Mutating a minibinder against an iron-sulfur cluster biosynthesis protein

The starting design is an 89-residue minibinder that lays two helices against an iron-sulfur cluster biosynthesis family protein from Paenibacillaceae. Every structure here is a computer model, and every binding outcome is a prediction drawn from those models, not a measurement.

Target sequence: MNIQWSEQAIQEVQAKFGEDTKDLKLVFDSEGCGCSVDGVATIWAISAPLSDDLHAESNHFEIWYEKRHEVFFDDHMRITYQPEHRAFKLASDGQIYSNRFKIVDKRTNIQAL

Starting binder sequence: HSEAEIDRIVRMMFRRARRKVRRWLRRRRAENGSSAEAEEEDRRLIRDGLSAYLRANRHQARTNYGYSSREANRIIARLRRLLERFLNQ

Co-folded model of the target and the binder:
Amino acid sequence: MNIQWSEQAIQEVQAKFGEDTKDLKLVFDSEGCGCSVDGVATIWAISAPLSDDLHAESNHFEIWYEKRHEVFFDDHMRITYQPEHRAFKLASDGQIYSNRFKIVDKRTNIQAL
Amino acid sequence: HSEAEIDRIVRMMFRRARRKVRRWLRRRRAENGSSAEAEEEDRRLIRDGLSAYLRANRHQARTNYGYSSREANRIIARLRRLLERFLNQ
């Protein structure tokens, strides 16, 4: 799996989540609390991948995904930023997975300190 | 939208999904071989991801193609049925 980020998309992630933002996770289902929209492919900012998460190739960020989602993602996908909608787009040559998504911060600030 | 348009998008979505599954299975066979256990695990992995994939296609039907919620539900119900038949072969 390979994910290419546009330069503007990279800058937008860094502006919103910090320039040191590293780990992101590609998910198909965003129903964490049931307040999400119609279950779409989206990105989470995460503190660390789970032990069985798989790593995707990318031009930026460490991108993780679940094995059970691998079959239905294309091998090559792009993430662009849509400034008129203040949202990201995820697509491949053959399919648009999400026209508009916002990256959700799932990094917990609860640490053993 | 007409029944013919709904049939067309259901067939398009099914052909996309079938191509992805076949490509993925070829890779899995190259990595793990062709045993009954490997095939059963592959079917399980595909079914685990299916619900999320169907939700993504429902979203596309509404946002990319302008179908109503009711029409999108019909499209996805038919797509699920086709995919389950394919996976049971």

The binder's first helix lies along the target's short helix, Lys67 to Phe72, and the loop after it, where binder Arg23 and Arg27 meet target Asp75. The second helix runs from that same short helix past the target's strand residue Phe28 to its loop around Asp38. Side chains from both helices gather around target Phe72.

Each step mutates one binder residue in the working design, the best version up to that point, and is judged against it. The residues it touches belong to the target.

1. His59, on the second helix, rests against target Val40. Does mutating His59 to Phe damage the interface? Prediction: No, binding likely holds, and the working design stays as it is. The phenyl ring leans on target Ser36 instead, apparently trading one modest contact for another.

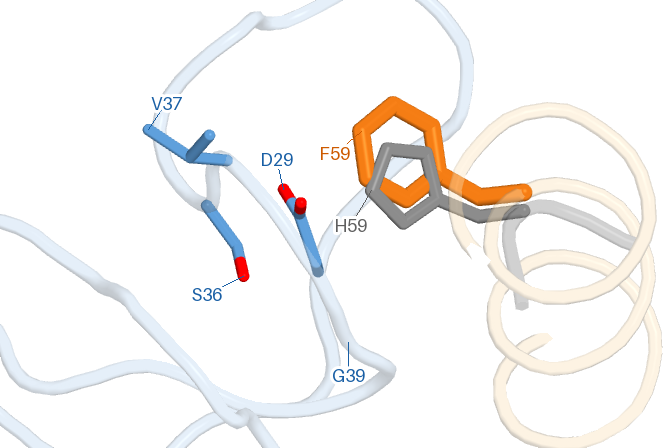
His59 to Phe near target Ser36 and Val37, with the old binder laid onto the new pose, the old side chain gray, the new one orange and target residues blue. Only one of the repeated predictions is pictured each time, with dashes for its possible hydrogen bonds; the text goes by what most predictions agree on, which may be fewer bonds.

2. Ala52, on the second helix, touches target Phe28. How would binding shift with Ala52 to Tyr? Prediction: It would probably not shift, so Ala stays. Tyr keeps the Phe28 contact, reaches target His69 and hydrogen-bonds to target Arg68, while binder Ile46 loses touch with target Phe72. There seems to be room for a large ring, but its gains may be offset by that loss.

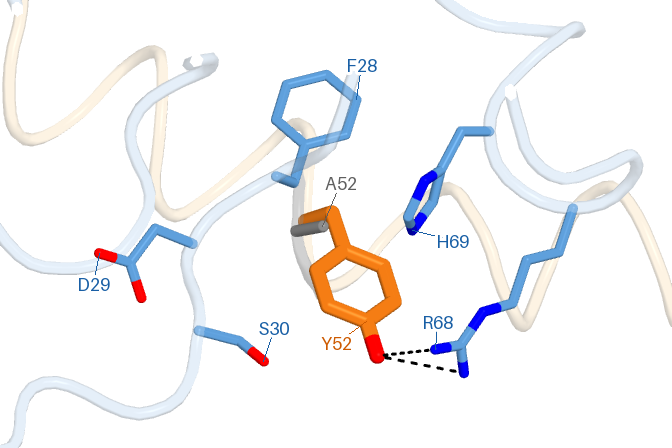
Ala52 to Tyr, with target Phe28, Arg68 and His69.

3. Gln60, on the second helix, hydrogen-bonds to the backbone of target Ile96. Does Gln60 to Asn gain or lose affinity? Prediction: Neither; computed affinity is about the same, and Gln is retained. Asn bonds to the backbone of both Ile96 and Tyr97, suggesting that a shorter amide can serve this target strand equally well.

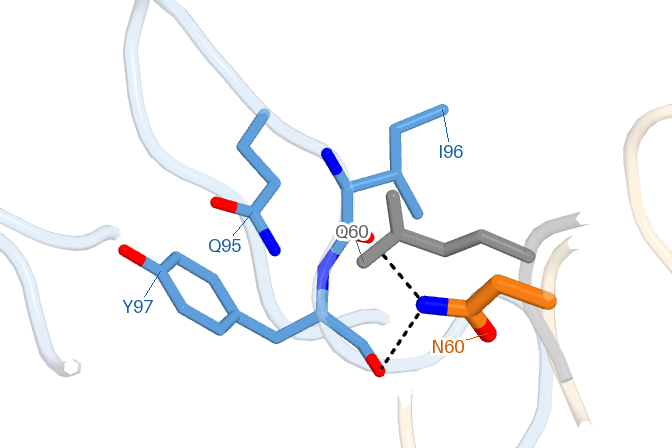
Gln60 to Asn, with target Gln95, Ile96 and Tyr97.

4. Leu50, on the second helix, sits against target Phe72. Does Leu50 to Ile harm the interface? Prediction: Yes, binding likely suffers, so Leu stays. Ile only grazes the ring. The two side chains are equal in size, but Ile branches closer to the backbone, which probably leaves its bulk in the wrong place to cover Phe72.

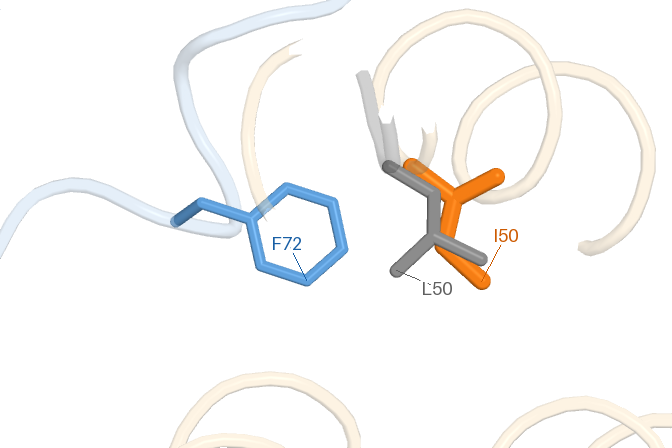
Leu50 to Ile, with target Phe72.

5. Ala52 touches target Phe28, with target Arg68 and His69 nearby. What happens to binding with Ala52 to Asp? Prediction: It would probably strengthen greatly, and Asp52 enters the working design. Asp keeps the Phe28 contact, forms a salt bridge with Arg68 and hydrogen-bonds to His69. On the first helix, binder Arg16, Lys20 and Arg23 gain contacts with target Gln95, Asp74 and Val71, respectively. Since Tyr reached the same residues without a predicted benefit, a compact negative charge is the likely advantage.

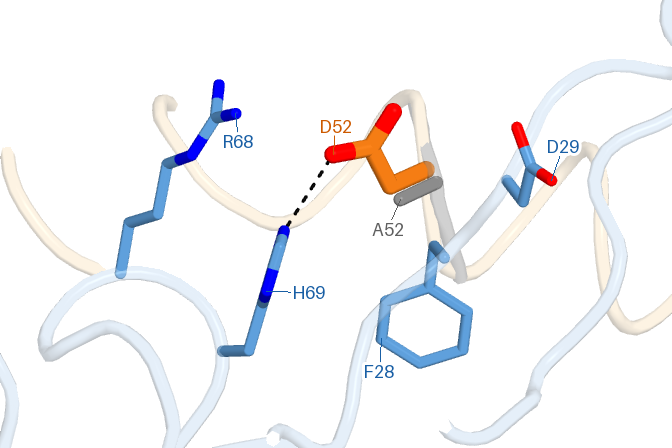
Ala52 to Asp, with target Phe28, Arg68 and His69.

6. Gly49, on the second helix, lightly brushes target Arg68, His69 and Phe72. Is affinity gained or lost with Gly49 to Trp? Prediction: It is expected to fall sharply, and Gly stays. The model no longer places the binder with any certainty, so no new contacts can be described. Glycine probably lets the helix approach the target too closely for an indole ring to fit between them.

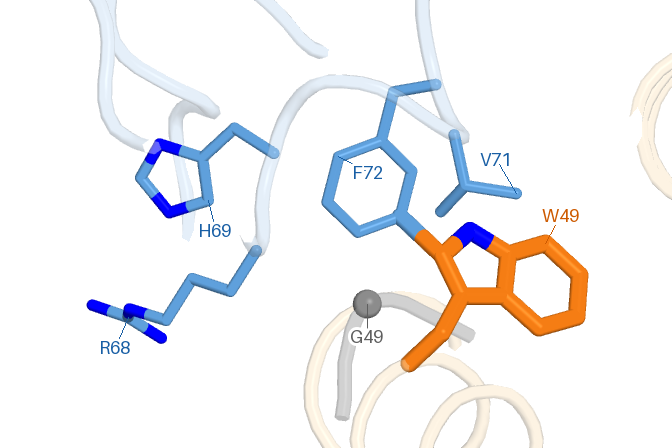
Gly49 to Trp, with target Arg68, His69, Val71 and Phe72.

7. Arg62, on the second helix, forms a salt bridge with target Asp38 in the working design. Does Arg62 to Gly hurt the interface? Prediction: Yes, binding likely weakens, and the mutation is dropped. Gly makes no lasting contact, and binder Arg23, Tyr53 and Arg55 each lose an interaction. The cause could be the missing side chain or glycine's tendency to loosen a helix; this step alone cannot separate them.

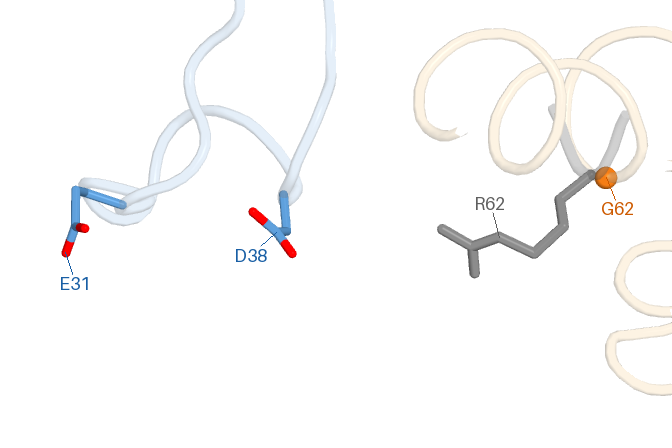
Arg62 to Gly, with target Glu31 and Asp38.

8. Gln60 now hydrogen-bonds to target Gln95 and the backbone of Tyr97, and lies against Tyr97. How would binding respond to Gln60 to Val? Prediction: It would likely weaken, so Gln remains. Val only skims target Ile96 and Tyr97, and binder Lys20 and Arg23 each lose a polar contact. Unlike Gln or Asn, Val has no side-chain group for hydrogen bonding, which this strand appears to reward.

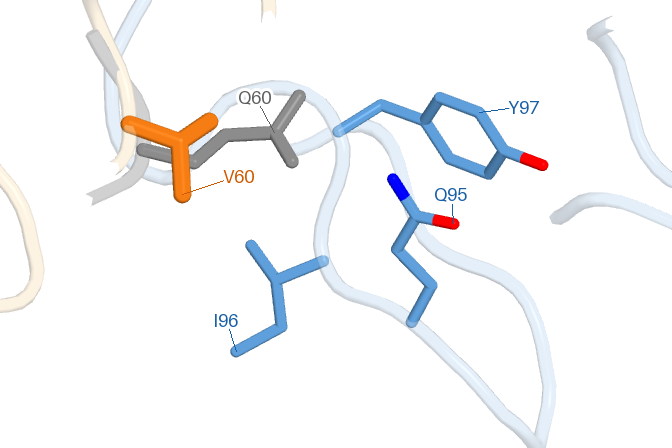
Gln60 to Val, with target Gln95, Ile96 and Tyr97.

9. Lys20, on the first helix, lies across target Phe72, pairs with Asp74 and hydrogen-bonds to Gln95 and Tyr97. Does Lys20 to His raise or lower affinity? Prediction: It lowers the modelled affinity, and Lys is kept. His touches target Phe72, Phe73 and Tyr97 and bonds to Gln95 and the Phe72 backbone. However, the pose shifts, and the salt bridges to Asp74 and from binder Arg23 to target Asp75 disappear. A shorter, mostly neutral ring seems a poor substitute beside this acidic loop.

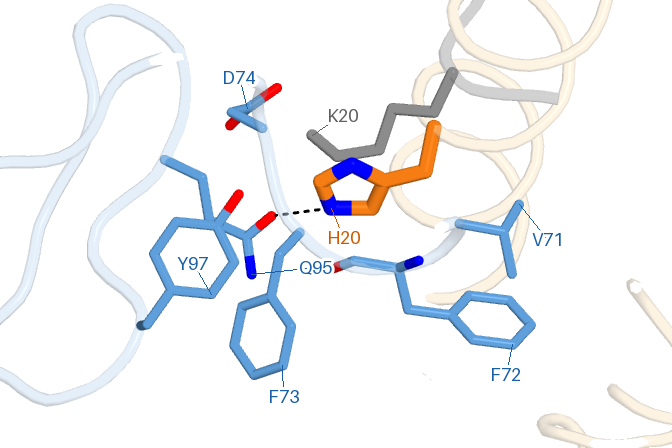
Lys20 to His, with target Phe72, Phe73, Asp74, Gln95 and Tyr97.

10. Trp24, on the first helix, covers target Glu70 and Val71 and hydrogen-bonds to Glu70. Does Trp24 to Met damage the interface? Prediction: Yes, binding likely suffers badly, so Trp stays. Met touches only Val71, and neighboring binder Arg23 loses its bonds to the backbone of target Val71 and Phe73. A flexible chain probably cannot replace the indole's broad face and hydrogen-bond donor.

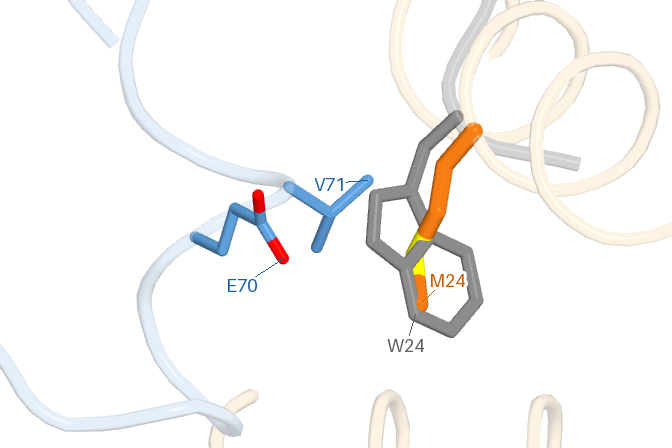
Trp24 to Met, with target Glu70 and Val71.

11. Arg62 still pairs with target Asp38. How would binding change with Arg62 to Met? Prediction: It would probably stay about level, and Arg is retained. Met makes only glancing contact with Asp38, so the salt bridge looks dispensable. Met and Arg both suit a helix, which suggests that Gly fared worse by loosening the backbone or removing bulk, more than by removing charge.

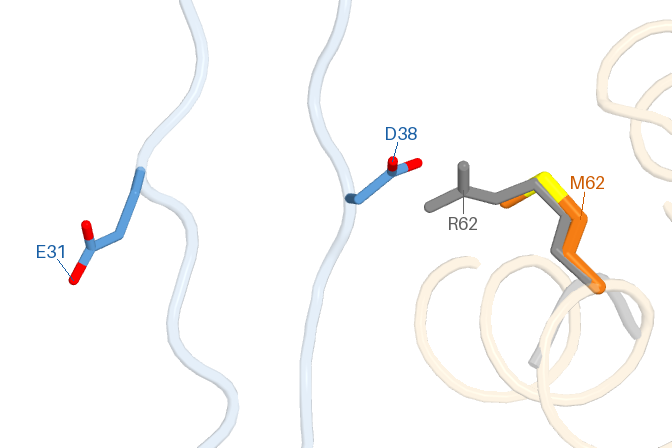
Arg62 to Met, with target Glu31 and Asp38.

12. Arg55, on the second helix, lies along target Val37 and Asp38. Does the Arg55 to His variant gain or lose affinity? Prediction: It is expected to lose affinity and is not carried forward. His instead touches target Ser30 and bonds to its backbone, while binder Lys20 and Tyr53 lose polar contacts. The long Arg side chain probably follows the Val37 loop better than a short ring can.

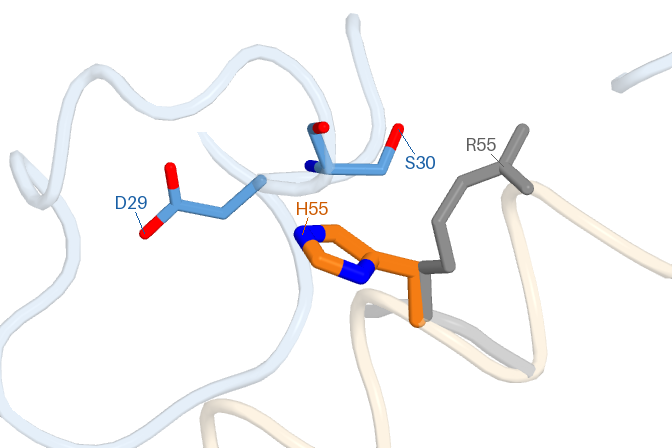
Arg55 to His, with target Asp29 and Ser30 and the old binder laid onto the new pose.

13. Tyr53, on the second helix, touches target Phe72 and Gln95 and hydrogen-bonds to the latter. Is Tyr53 to Trp harmful to the interface? Prediction: Yes, binding likely declines, so Tyr stays. Trp keeps Phe72 but gives up Gln95, and binder Val21 and Arg23 each lose a contact. The larger ring may fit this spot less well, and it lacks the hydroxyl that presumably reached Gln95.

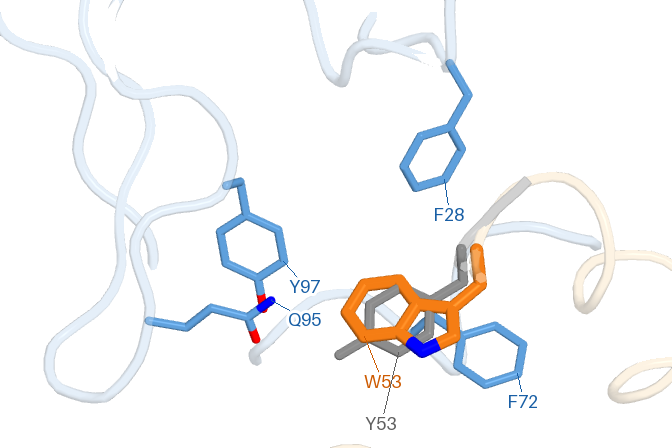
Tyr53 to Trp, with target Phe28, Phe72, Gln95 and Tyr97.

14. Lys20 links target Phe72, Asp74, Gln95 and Tyr97. Which way would binding move with Lys20 to Glu? Prediction: It would likely weaken, and Lys again stays. Glu still touches Phe72 and Gln95 and bonds to Tyr97, but it puts a negative charge beside Asp74, and the pose shifts. Together with the His result, this suggests that the position favors a long, positively charged side chain.

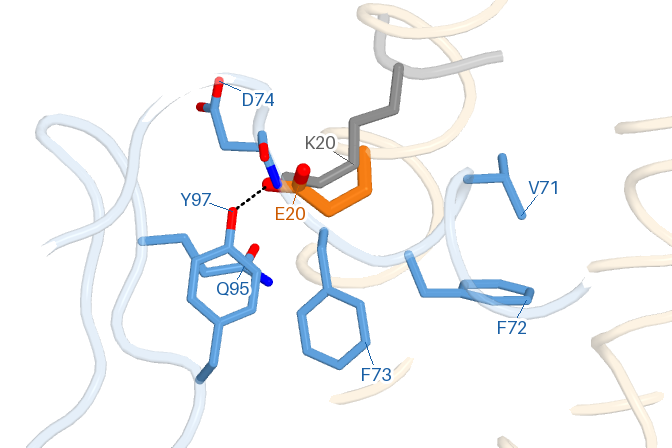
Lys20 to Glu, with target Phe72, Asp74, Gln95 and Tyr97.

15. Ala56, on the second helix, touches target Phe28. Does Ala56 to Phe win or cost affinity? Prediction: It gains modelled affinity, and Phe56 joins Asp52 in the working design. The ring reaches target Phe28, Ala41 and Tyr97, probably filling a hydrophobic space that Ala left open. Its neighbors adjust: binder Tyr53 gains target Phe28 but loses its bond to Gln95, and binder Asp52 trades Phe28 for a hydrogen bond to target Ser30.

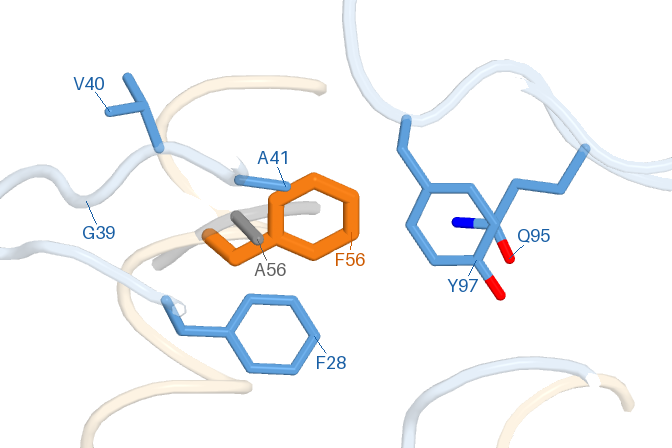
Ala56 to Phe, with target Phe28, Ala41 and Tyr97.

16. Trp24 still rests on target Glu70 and Val71, with a hydrogen bond to Glu70. Does Trp24 to Ile impair the interface? Prediction: Yes, binding likely suffers severely, and Trp is kept. Ile touches both residues but cannot make the bond, and binder Lys20 loses contacts with target Phe72 and Tyr97. A new salt bridge from binder Arg27 to Glu70 does not appear to compensate. As with Met, hydrophobic character alone seems insufficient.

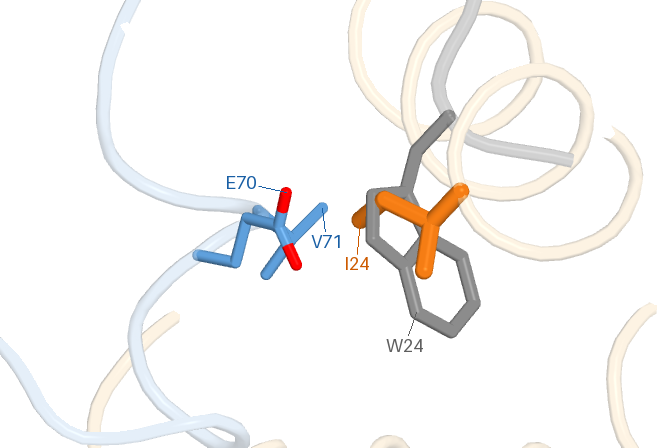
Trp24 to Ile, with target Glu70 and Val71.

17. Asn57, on the second helix, has no consistent contact with the target. How would binding shift with Asn57 to Glu? Prediction: It would probably not shift, so Asn remains. Glu hydrogen-bonds to target Gln95, and binder Phe56 additionally touches target Val40 and Gln95. The contacts do not explain why this brings no predicted gain.

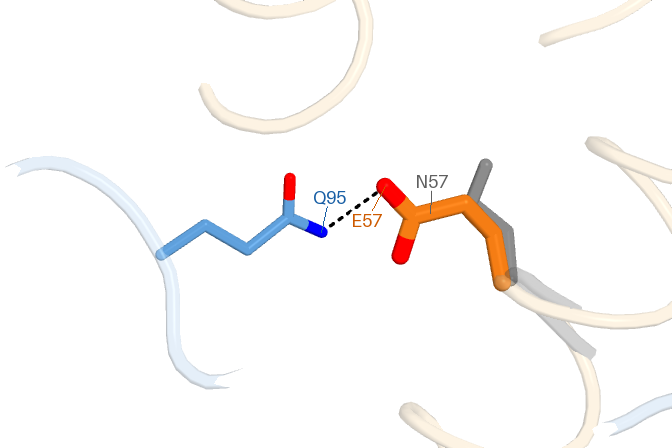
Asn57 to Glu, with target Gln95.

The best design overall is the one from step 15, carrying Ala52 to Asp and Ala56 to Phe. It is predicted to bind far better than the starting design, and its interface is modelled with confidence.

Final binder sequence: HSEAEIDRIVRMMFRRARRKVRRWLRRRRAENGSSAEAEEEDRRLIRDGLSDYLRFNRHQARTNYGYSSREANRIIARLRRLLERFLNQ

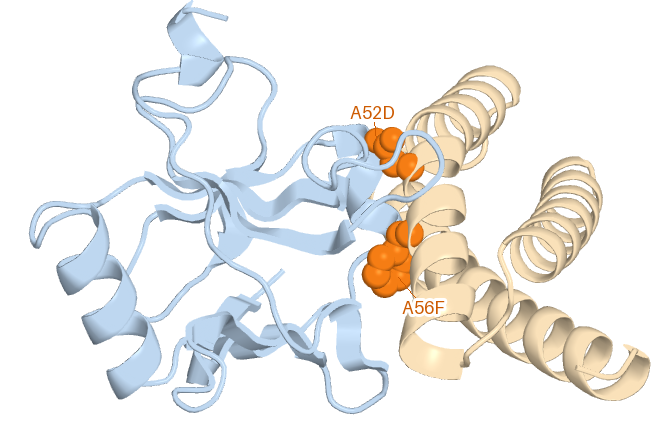
The whole final complex, with the target pale blue, the binder pale orange and the side chains that differ from the start shown as orange spheres.

What does this target want from a binder? On the second helix, the predictions favor a compact acid at position 52, facing target Arg68 and His69, and an aromatic ring at 56, against target Phe28, Ala41 and Tyr97. They favor keeping binder Leu50 and Tyr53 near target Phe72, Arg55 along the target's Val37 loop, and an amide at 60 for the target's Ile96 strand. On the first helix, they favor Trp24 over target Glu70 and Val71, and Lys20 between target Phe72, Gln95 and Tyr97, close to the acidic loop.

The predictions argue most strongly against a bulky ring at binder position 49 and against aliphatic replacements for Trp24. They also disfavor His or Glu at 20, Ile at 50, Trp at 53, His at 55, Val at 60 and Gly at 62. Glu at 57, Phe at 59 and Met at 62 appear tolerated without benefit, so an added contact is not by itself a sign of stronger predicted binding.